# Side-chain substitutions in a minibinder against BioD

The target was the ATP-dependent dethiobiotin synthetase BioD from Alphaproteobacteria.

Target sequence: MFNYKKMNSNFFLNGFFVTGTDTNIGKTIVSAVLVNKLNANYWKPIQCGKDEENLTDSQKIKNLLNLENHKIYPETYVLSNPLSPNIAAKKENVIIDLEKLKKQKIEQNKFTIVEGAGGLLVPINEKYLVIDMIKYFKLPVILVAKTELGTINHTLLSLEVLANRSQQIKGIIFVGKNHQDTIQTIKYFSKEILSCEVKVLGVINLVNKINKNNIIEFGNLIKI

Starting binder sequence: SHKEDRADWTREERAMQIRDFAESIERTAAYVVEAYGAGELSDEDFEDAVEAMEEAVEGIEDLI

A model of the two together, with the target as the first chain:
Amino acid sequence: MFNYKKMNSNFFLNGFFVTGTDTNIGKTIVSAVLVNKLNANYWKPIQCGKDEENLTDSQKIKNLLNLENHKIYPETYVLSNPLSPNIAAKKENVIIDLEKLKKQKIEQNKFTIVEGAGGLLVPINEKYLVIDMIKYFKLPVILVAKTELGTINHTLLSLEVLANRSQQIKGIIFVGKNHQDTIQTIKYFSKEILSCEVKVLGVINLVNKINKNNIIEFGNLIKI
Amino acid sequence: SHKEDRADWTREERAMQIRDFAESIERTAAYVVEAYGAGELSDEDFEDAVEAMEEAVEGIEDLI
């Protein structure tokens, strides 16, 4: 039973945890938008693989921002295989220890945007899921979801997981065309799951090649 | 010093981030109360919680 796992210590952060309903839904772009908008810092604790341009998520953040006011903290784990963290770690003879994450010194007088790996129930190791890492950091969640077909089911499932684990939700950022019927359906059914309507922080529609100006423009569409 | 980093922010933008820091402080304090009541608050967790809350207050001060 996942809810009865207990870690030896806790890690207290000031920030938001960015997670998604699935992989490859725009979490890293949303993270860059939030870092810029909130004048925040960034941390991806666990990196698995690189994208088609041979870049980590942290490297993509560095390319999208003017770094004068943003620290990009080093990953605690950088795994070569683009697989779920538990599998990548096993293949590389690495043990992912969530208490090791505490060794990363993070400034708490600015918000830190912490980006997760995949979705909420992705295993980190033999004991813990991404949702357990979120609880370890004590961070409210920003959920990234697409507006395309299938998103209603996946988004409501993610909200169900967050509610069942008593995890605080700051809101949802949607990525895609502004499909109001889809968004309103999710908001409507979220009331039963959360006992309140989930906040929609904004809707951004990604373009093929995203630059620093796009990050600023997307930030103007987000109300956090 | 951090005040200059946000010179172009509106008063509303500052207030929203001040609220986010205040909510972070409240969340951390609630953990301390609950863990203390359960006899599960270690010295290390208490010190870490206090440090995080103190730094959040510094974040608020930098916005004002």

All structures and effects described here were obtained by computation, not by experiment.

## The central face of the two helices

Step 1. The model suggested that D20L left affinity for the target far higher than before. On binder helix 1, the aspartate had formed a salt bridge with target K170 while lying against target F16 and F111. Leucine gave up the bridge, kept both aromatic neighbours and reached target L38. A nonpolar side chain probably suited this patch because it avoided the cost of stripping water from a charge. The variant became the current lead, the basis for further substitutions.

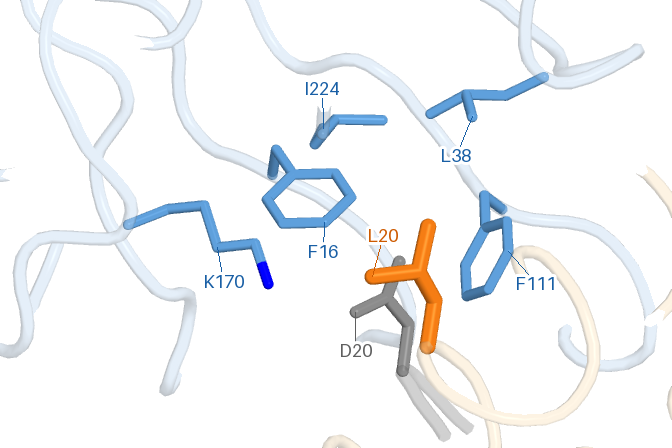
D20L is shown with the old side chain in gray, the new one in orange, and target F16, L38, F111 and K170 in blue. Only one of the repeated predictions is pictured each time, with dashes for its possible hydrogen bonds; the text counts only contacts that most of the models share.

Step 2. A52T was predicted to leave the binder better able to bind the target. On helix 2, threonine preserved the alanine's contact with target F12 and its backbone hydrogen bond to target N14, and also touched target L13. The larger, branched side chain seemed to fill the space more fully. A52T was carried forward.

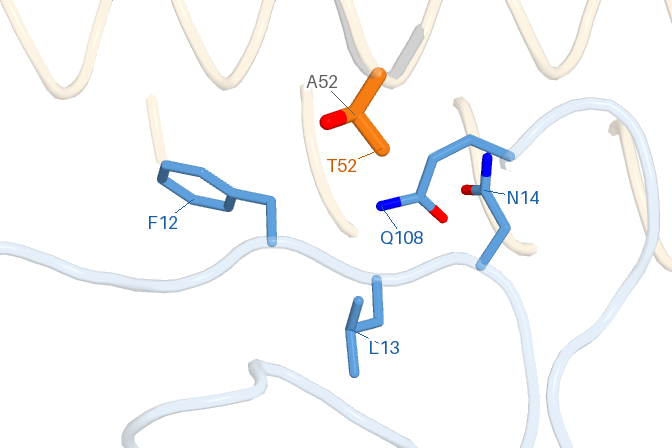
A52T is shown beside target F12, L13 and N14.

## The rim and the N-terminal loop

Step 3. For Y31M, the predicted outcome was a loss of affinity. Methionine still rested against target F12 and K138 from helix 1, but lacked the tyrosine's hydrogen bond to target N10. Binder D45 also lost its bond to that residue's backbone as nearby contacts rearranged, suggesting that tyrosine helped organize this polar edge. Y31 was retained.

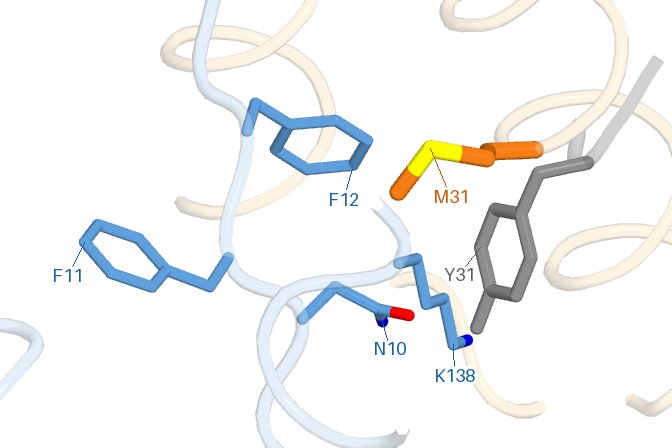
Y31M is shown with target N10, F12 and K138.

Step 4. R6Y gave a predicted improvement on the current lead. Arginine in the binder's N-terminal loop had simply leaned on target N39, whereas tyrosine also hydrogen-bonded to it. Binder H2 gained contacts with target E107 and K110, so the benefit may have come from better seating of the whole loop. R6Y joined D20L and A52T in the current lead.

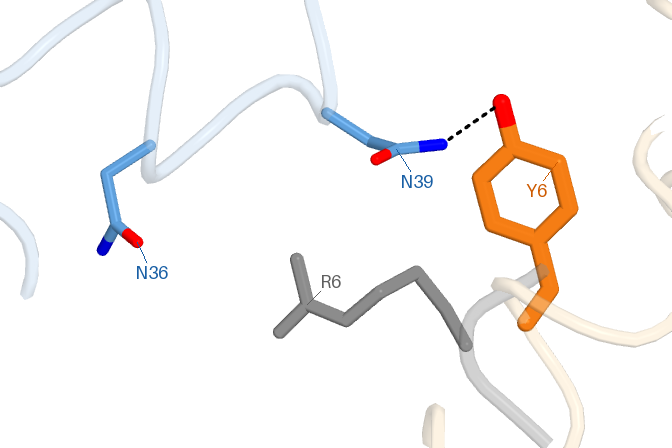
R6Y is shown next to target N36 and N39.

## Around the target's Q108–F111 loop

Step 5. The modelled affinity of the F21H variant probably sank below that of the current lead. Phenylalanine on helix 1 had spanned target N109, K110 and F111. Histidine kept only F111 among these and added a hydrogen bond to target N14, which apparently did not repay the lost packing. F21 stayed.

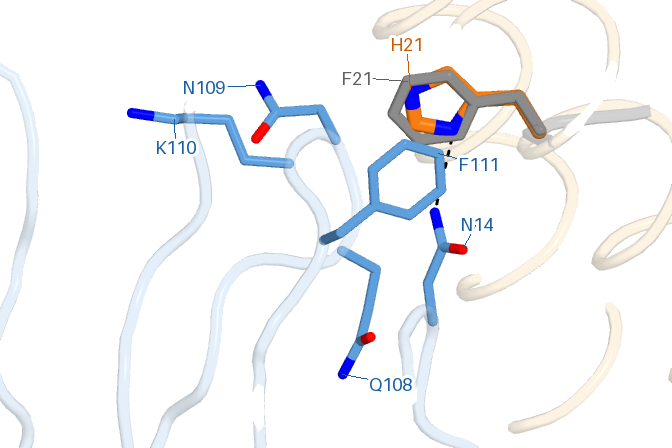
F21H is shown with target N14, N109, K110 and F111.

Step 6. With G59D, computed binding came out far weaker than for the current lead. Glycine on helix 2 had only grazed target N109, but aspartate pressed against it. The binder's N-terminal loop also turned its contacts toward N109, and H2 let go of target E107 and K110. The site may have had little room for a charged side chain, and G59 was kept.

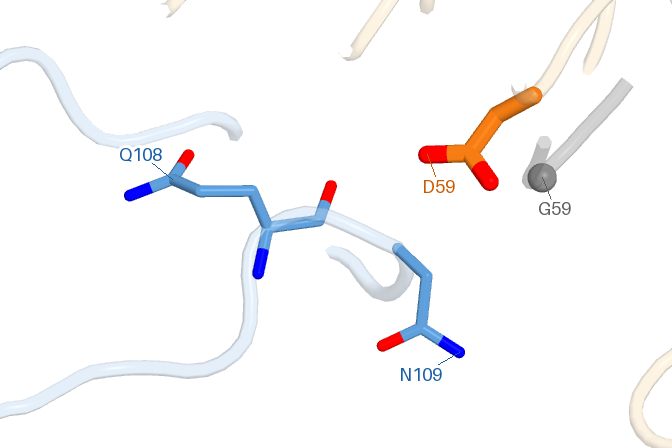
G59D is shown beside target Q108 and N109.

Step 7. The model suggested that T52V left affinity about where it was. In the current lead, threonine hydrogen-bonded to the backbone of target F12. Valine lost that bond and exchanged contact with target L13 for target Q108. Since the two side chains are similar in shape, branched bulk seemed to matter more than the hydroxyl. T52 remained.

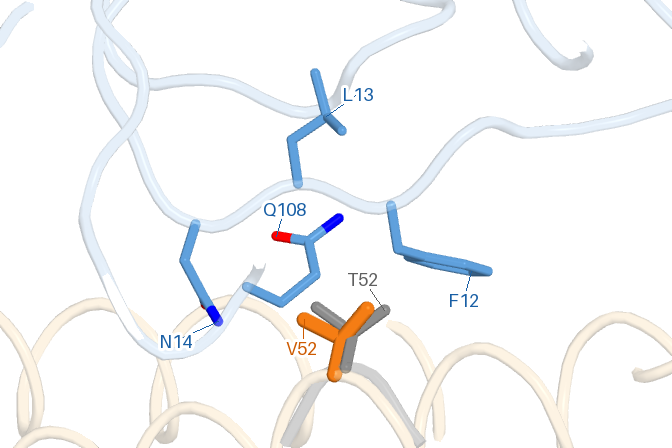
T52V is shown among target F12, L13, N14 and Q108.

Step 8. The E58S variant was expected to be about as able to bind as the current lead. Both side chains, on helix 2, merely brushed target N109. Binder E55 lost its hydrogen bond to the backbone of target Q108 at no evident cost. The substitution was not adopted.

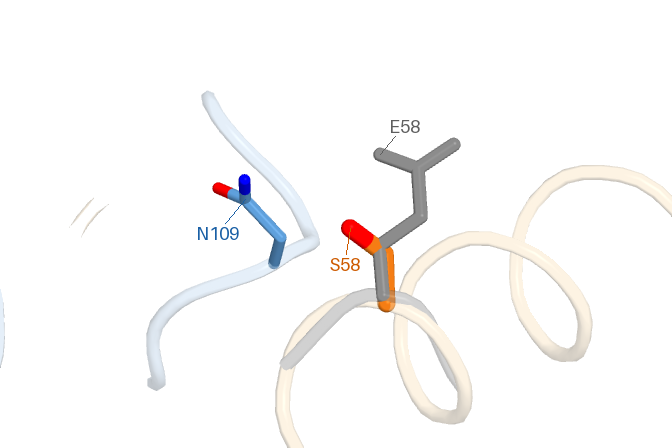
E58S is shown near target N109.

## The hydrophobic patch and its flanks

Step 9. For L20I, the prediction was a large loss of affinity. Leucine in the current lead nestled against target F16, F111 and I224, but the isoleucine variant could not be placed reliably on the target, leaving no contacts to compare. Hydrophobicity alone was evidently insufficient. Branching closer to the backbone may have suited the patch or the helix poorly, and L20 was kept.

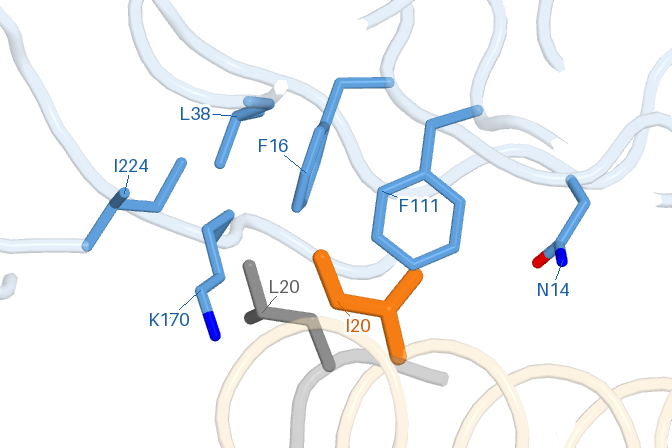
L20I is shown with target F16, L38, F111 and I224.

Step 10. E55P brought no appreciable predicted change from the current lead. Proline lost the glutamate's hydrogen bond to the backbone of target Q108, but still touched that residue and also met target N109. Proline usually disturbs a helix, and the added contact may have offset that cost. E55 remained.

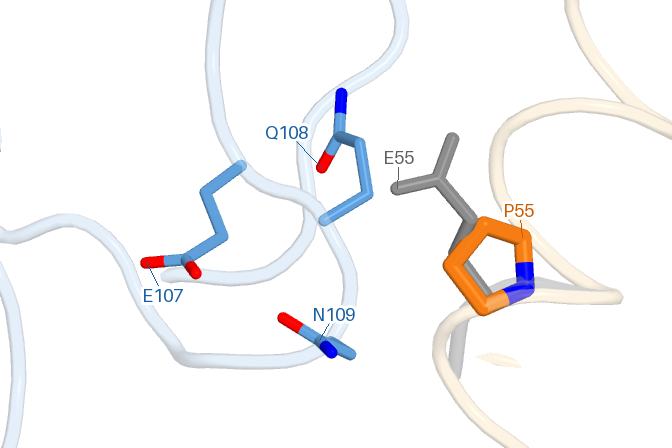
E55P is shown beside target E107, Q108 and N109.

Step 11. The predicted affinity of the R27S variant fell far below that of the current lead. Arginine had reached from helix 1 to hydrogen-bond with the backbones of target L13 and K138 while lying against target P140. The serine variant bonded here only through its own backbone, to target Q168, and the binder shifted. The long side chain had probably acted as an anchor, and it was retained.

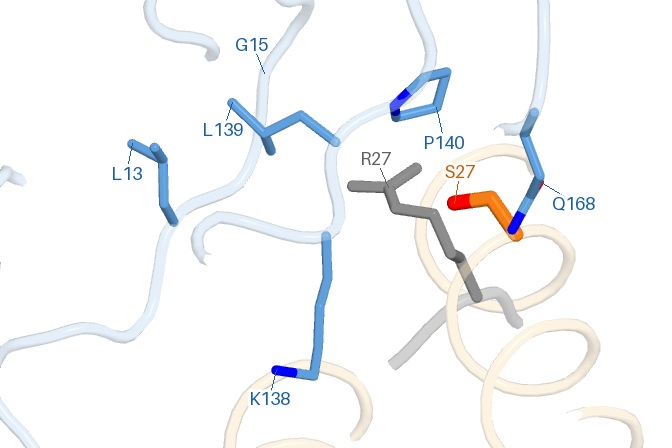
R27S is shown with target L13, K138, P140 and Q168.

Step 12. With L20K, modelled binding came out far weaker than for the current lead. No dependable bound arrangement emerged. Lysine would have brought a charge to leucine's place against target F16, F111 and I224, near the like charge of target K170. Together with the original aspartate, this suggested that the patch disfavored charge of either sign. L20 stayed.

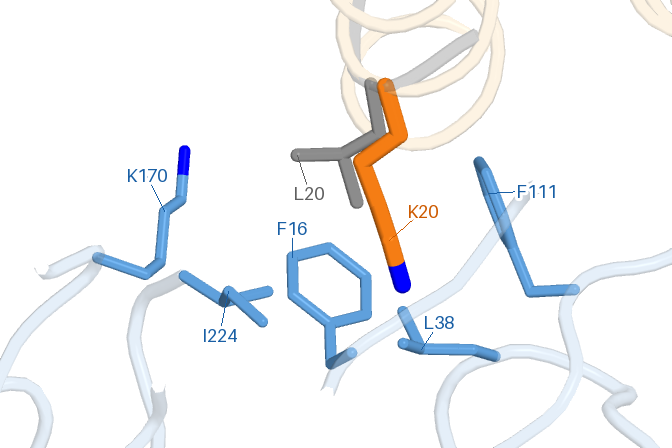
The L20K variant is laid onto the earlier design's pose, beside target F16, F111, K170 and I224.

## Polar contacts of the loop and helices

Step 13. The model suggested that H2Y left affinity essentially unchanged. Tyrosine preserved this loop position's hydrogen bond to target E107 and its contact with target K110, while its remaining packing moved from target E107 to N109. Either polar ring appeared adequate, and H2 was left in place.

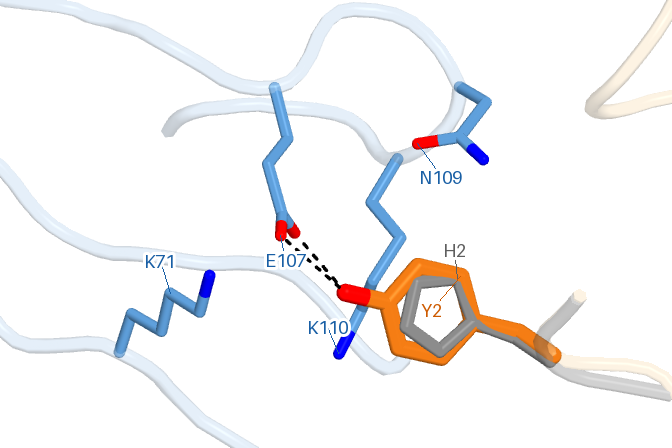
H2Y is shown near target E107, N109 and K110.

Step 14. S24T was predicted to leave the binder far less able to bind the target. Threonine on helix 1 kept the serine's hydrogen bond to target N14 and also pressed against that residue. However, binder T52 lost its backbone bond to N14, and binder F21 lost touch with target K110. The extra methyl group probably crowded a site shared by both helices. S24 was retained.

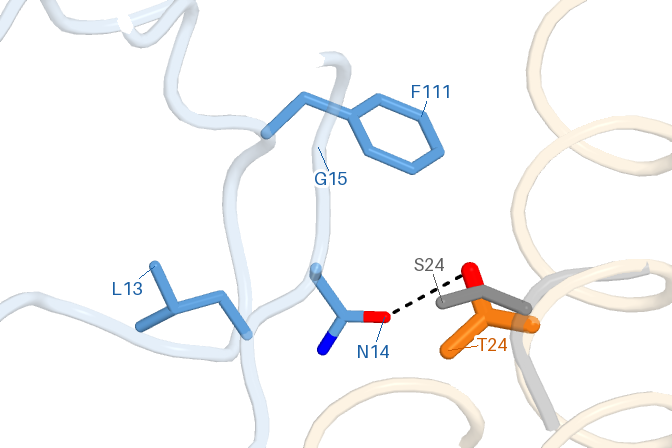
S24T is shown with target L13, N14, G15 and F111.

Step 15. For D48P, the computed outcome was a loss of affinity. Proline maintained the aspartate's contact with target F12 but could not form its salt bridge with target K102. The missing charge pair, strain in helix 2, or both could have been responsible. D48 stayed.

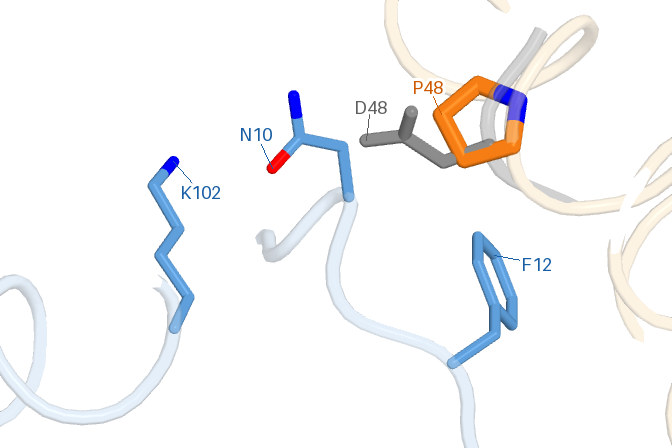
D48P is shown beside target N10, F12 and K102.

Step 16. S24L was a large predicted regression from the current lead. Leucine lay against target N14 without the serine's hydrogen bond. The binder shifted, and its H2 left target E107 and K110 for N109. Since threonine had kept the bond and also fared badly, excess bulk was the likeliest shared cause. S24 was kept.

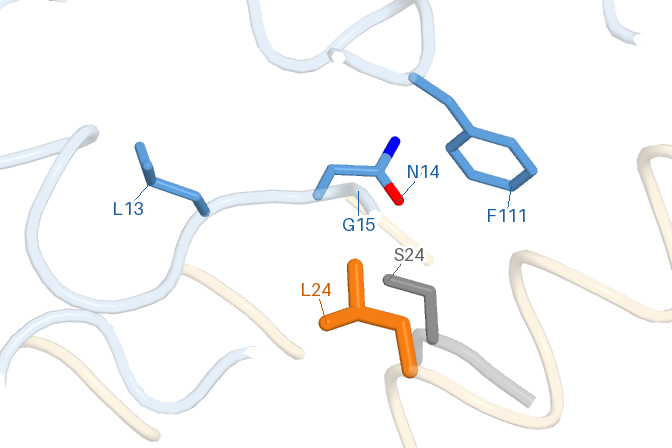
S24L is shown among target L13, N14, G15 and F111.

Step 17. The modelled affinity of the D5N variant probably dropped below that of the current lead. In the binder's loop, aspartate had hydrogen-bonded to target N39, touched target N69 and formed a salt bridge with target K110. Asparagine only skimmed N39, and binder H2 lost its contacts too. As the two side chains are nearly equal in size, the charge appeared to hold the loop in place. D5 remained.

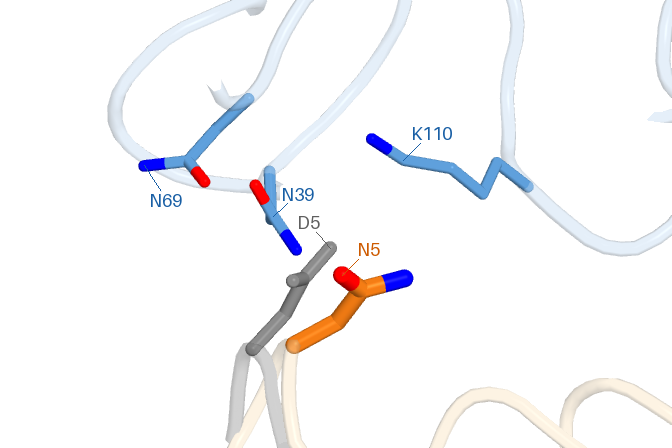
D5N is shown with target N39, N69 and K110.

## The interface as a whole

The best design carried D20L, A52T and R6Y. It was predicted to bind far better than the starting binder, and its interface was modelled with confidence.

Final binder sequence: SHKEDYADWTREERAMQIRLFAESIERTAAYVVEAYGAGELSDEDFEDAVETMEEAVEGIEDLI

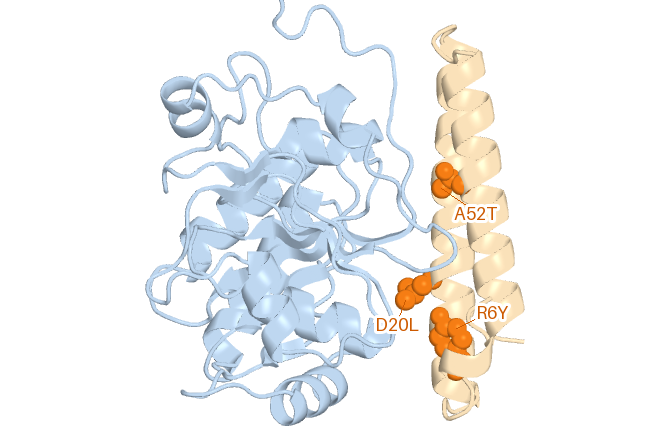
The whole final complex is shown with the target in pale blue, the binder in pale orange and the side chains that differ from the start as orange spheres.

On binder helix 1, the predictions favored leucine at position 20 against target F16, F111 and I224, with phenylalanine at 21 beside it. They also favored a small serine at 24 facing target N14, a long arginine at 27 reaching the target backbone, and tyrosine at 31 bonding to target N10.

On helix 2, they favored aspartate at 48 near target K102, threonine or valine at 52 against target F12, and glycine at 59. In the binder's loop, aspartate at 5 and tyrosine at 6 were preferred around target N39. Binder positions 2, 55 and 58 each tolerated the one alternative tried.

The changes to avoid in the binder, by these predictions, were above all charge or isoleucine's branching at 20, added bulk at 24, a short side chain at 27 and aspartate at 59. Neutralizing position 5, or introducing histidine at 21, methionine at 31 or proline at 48, carried smaller but clear predicted costs.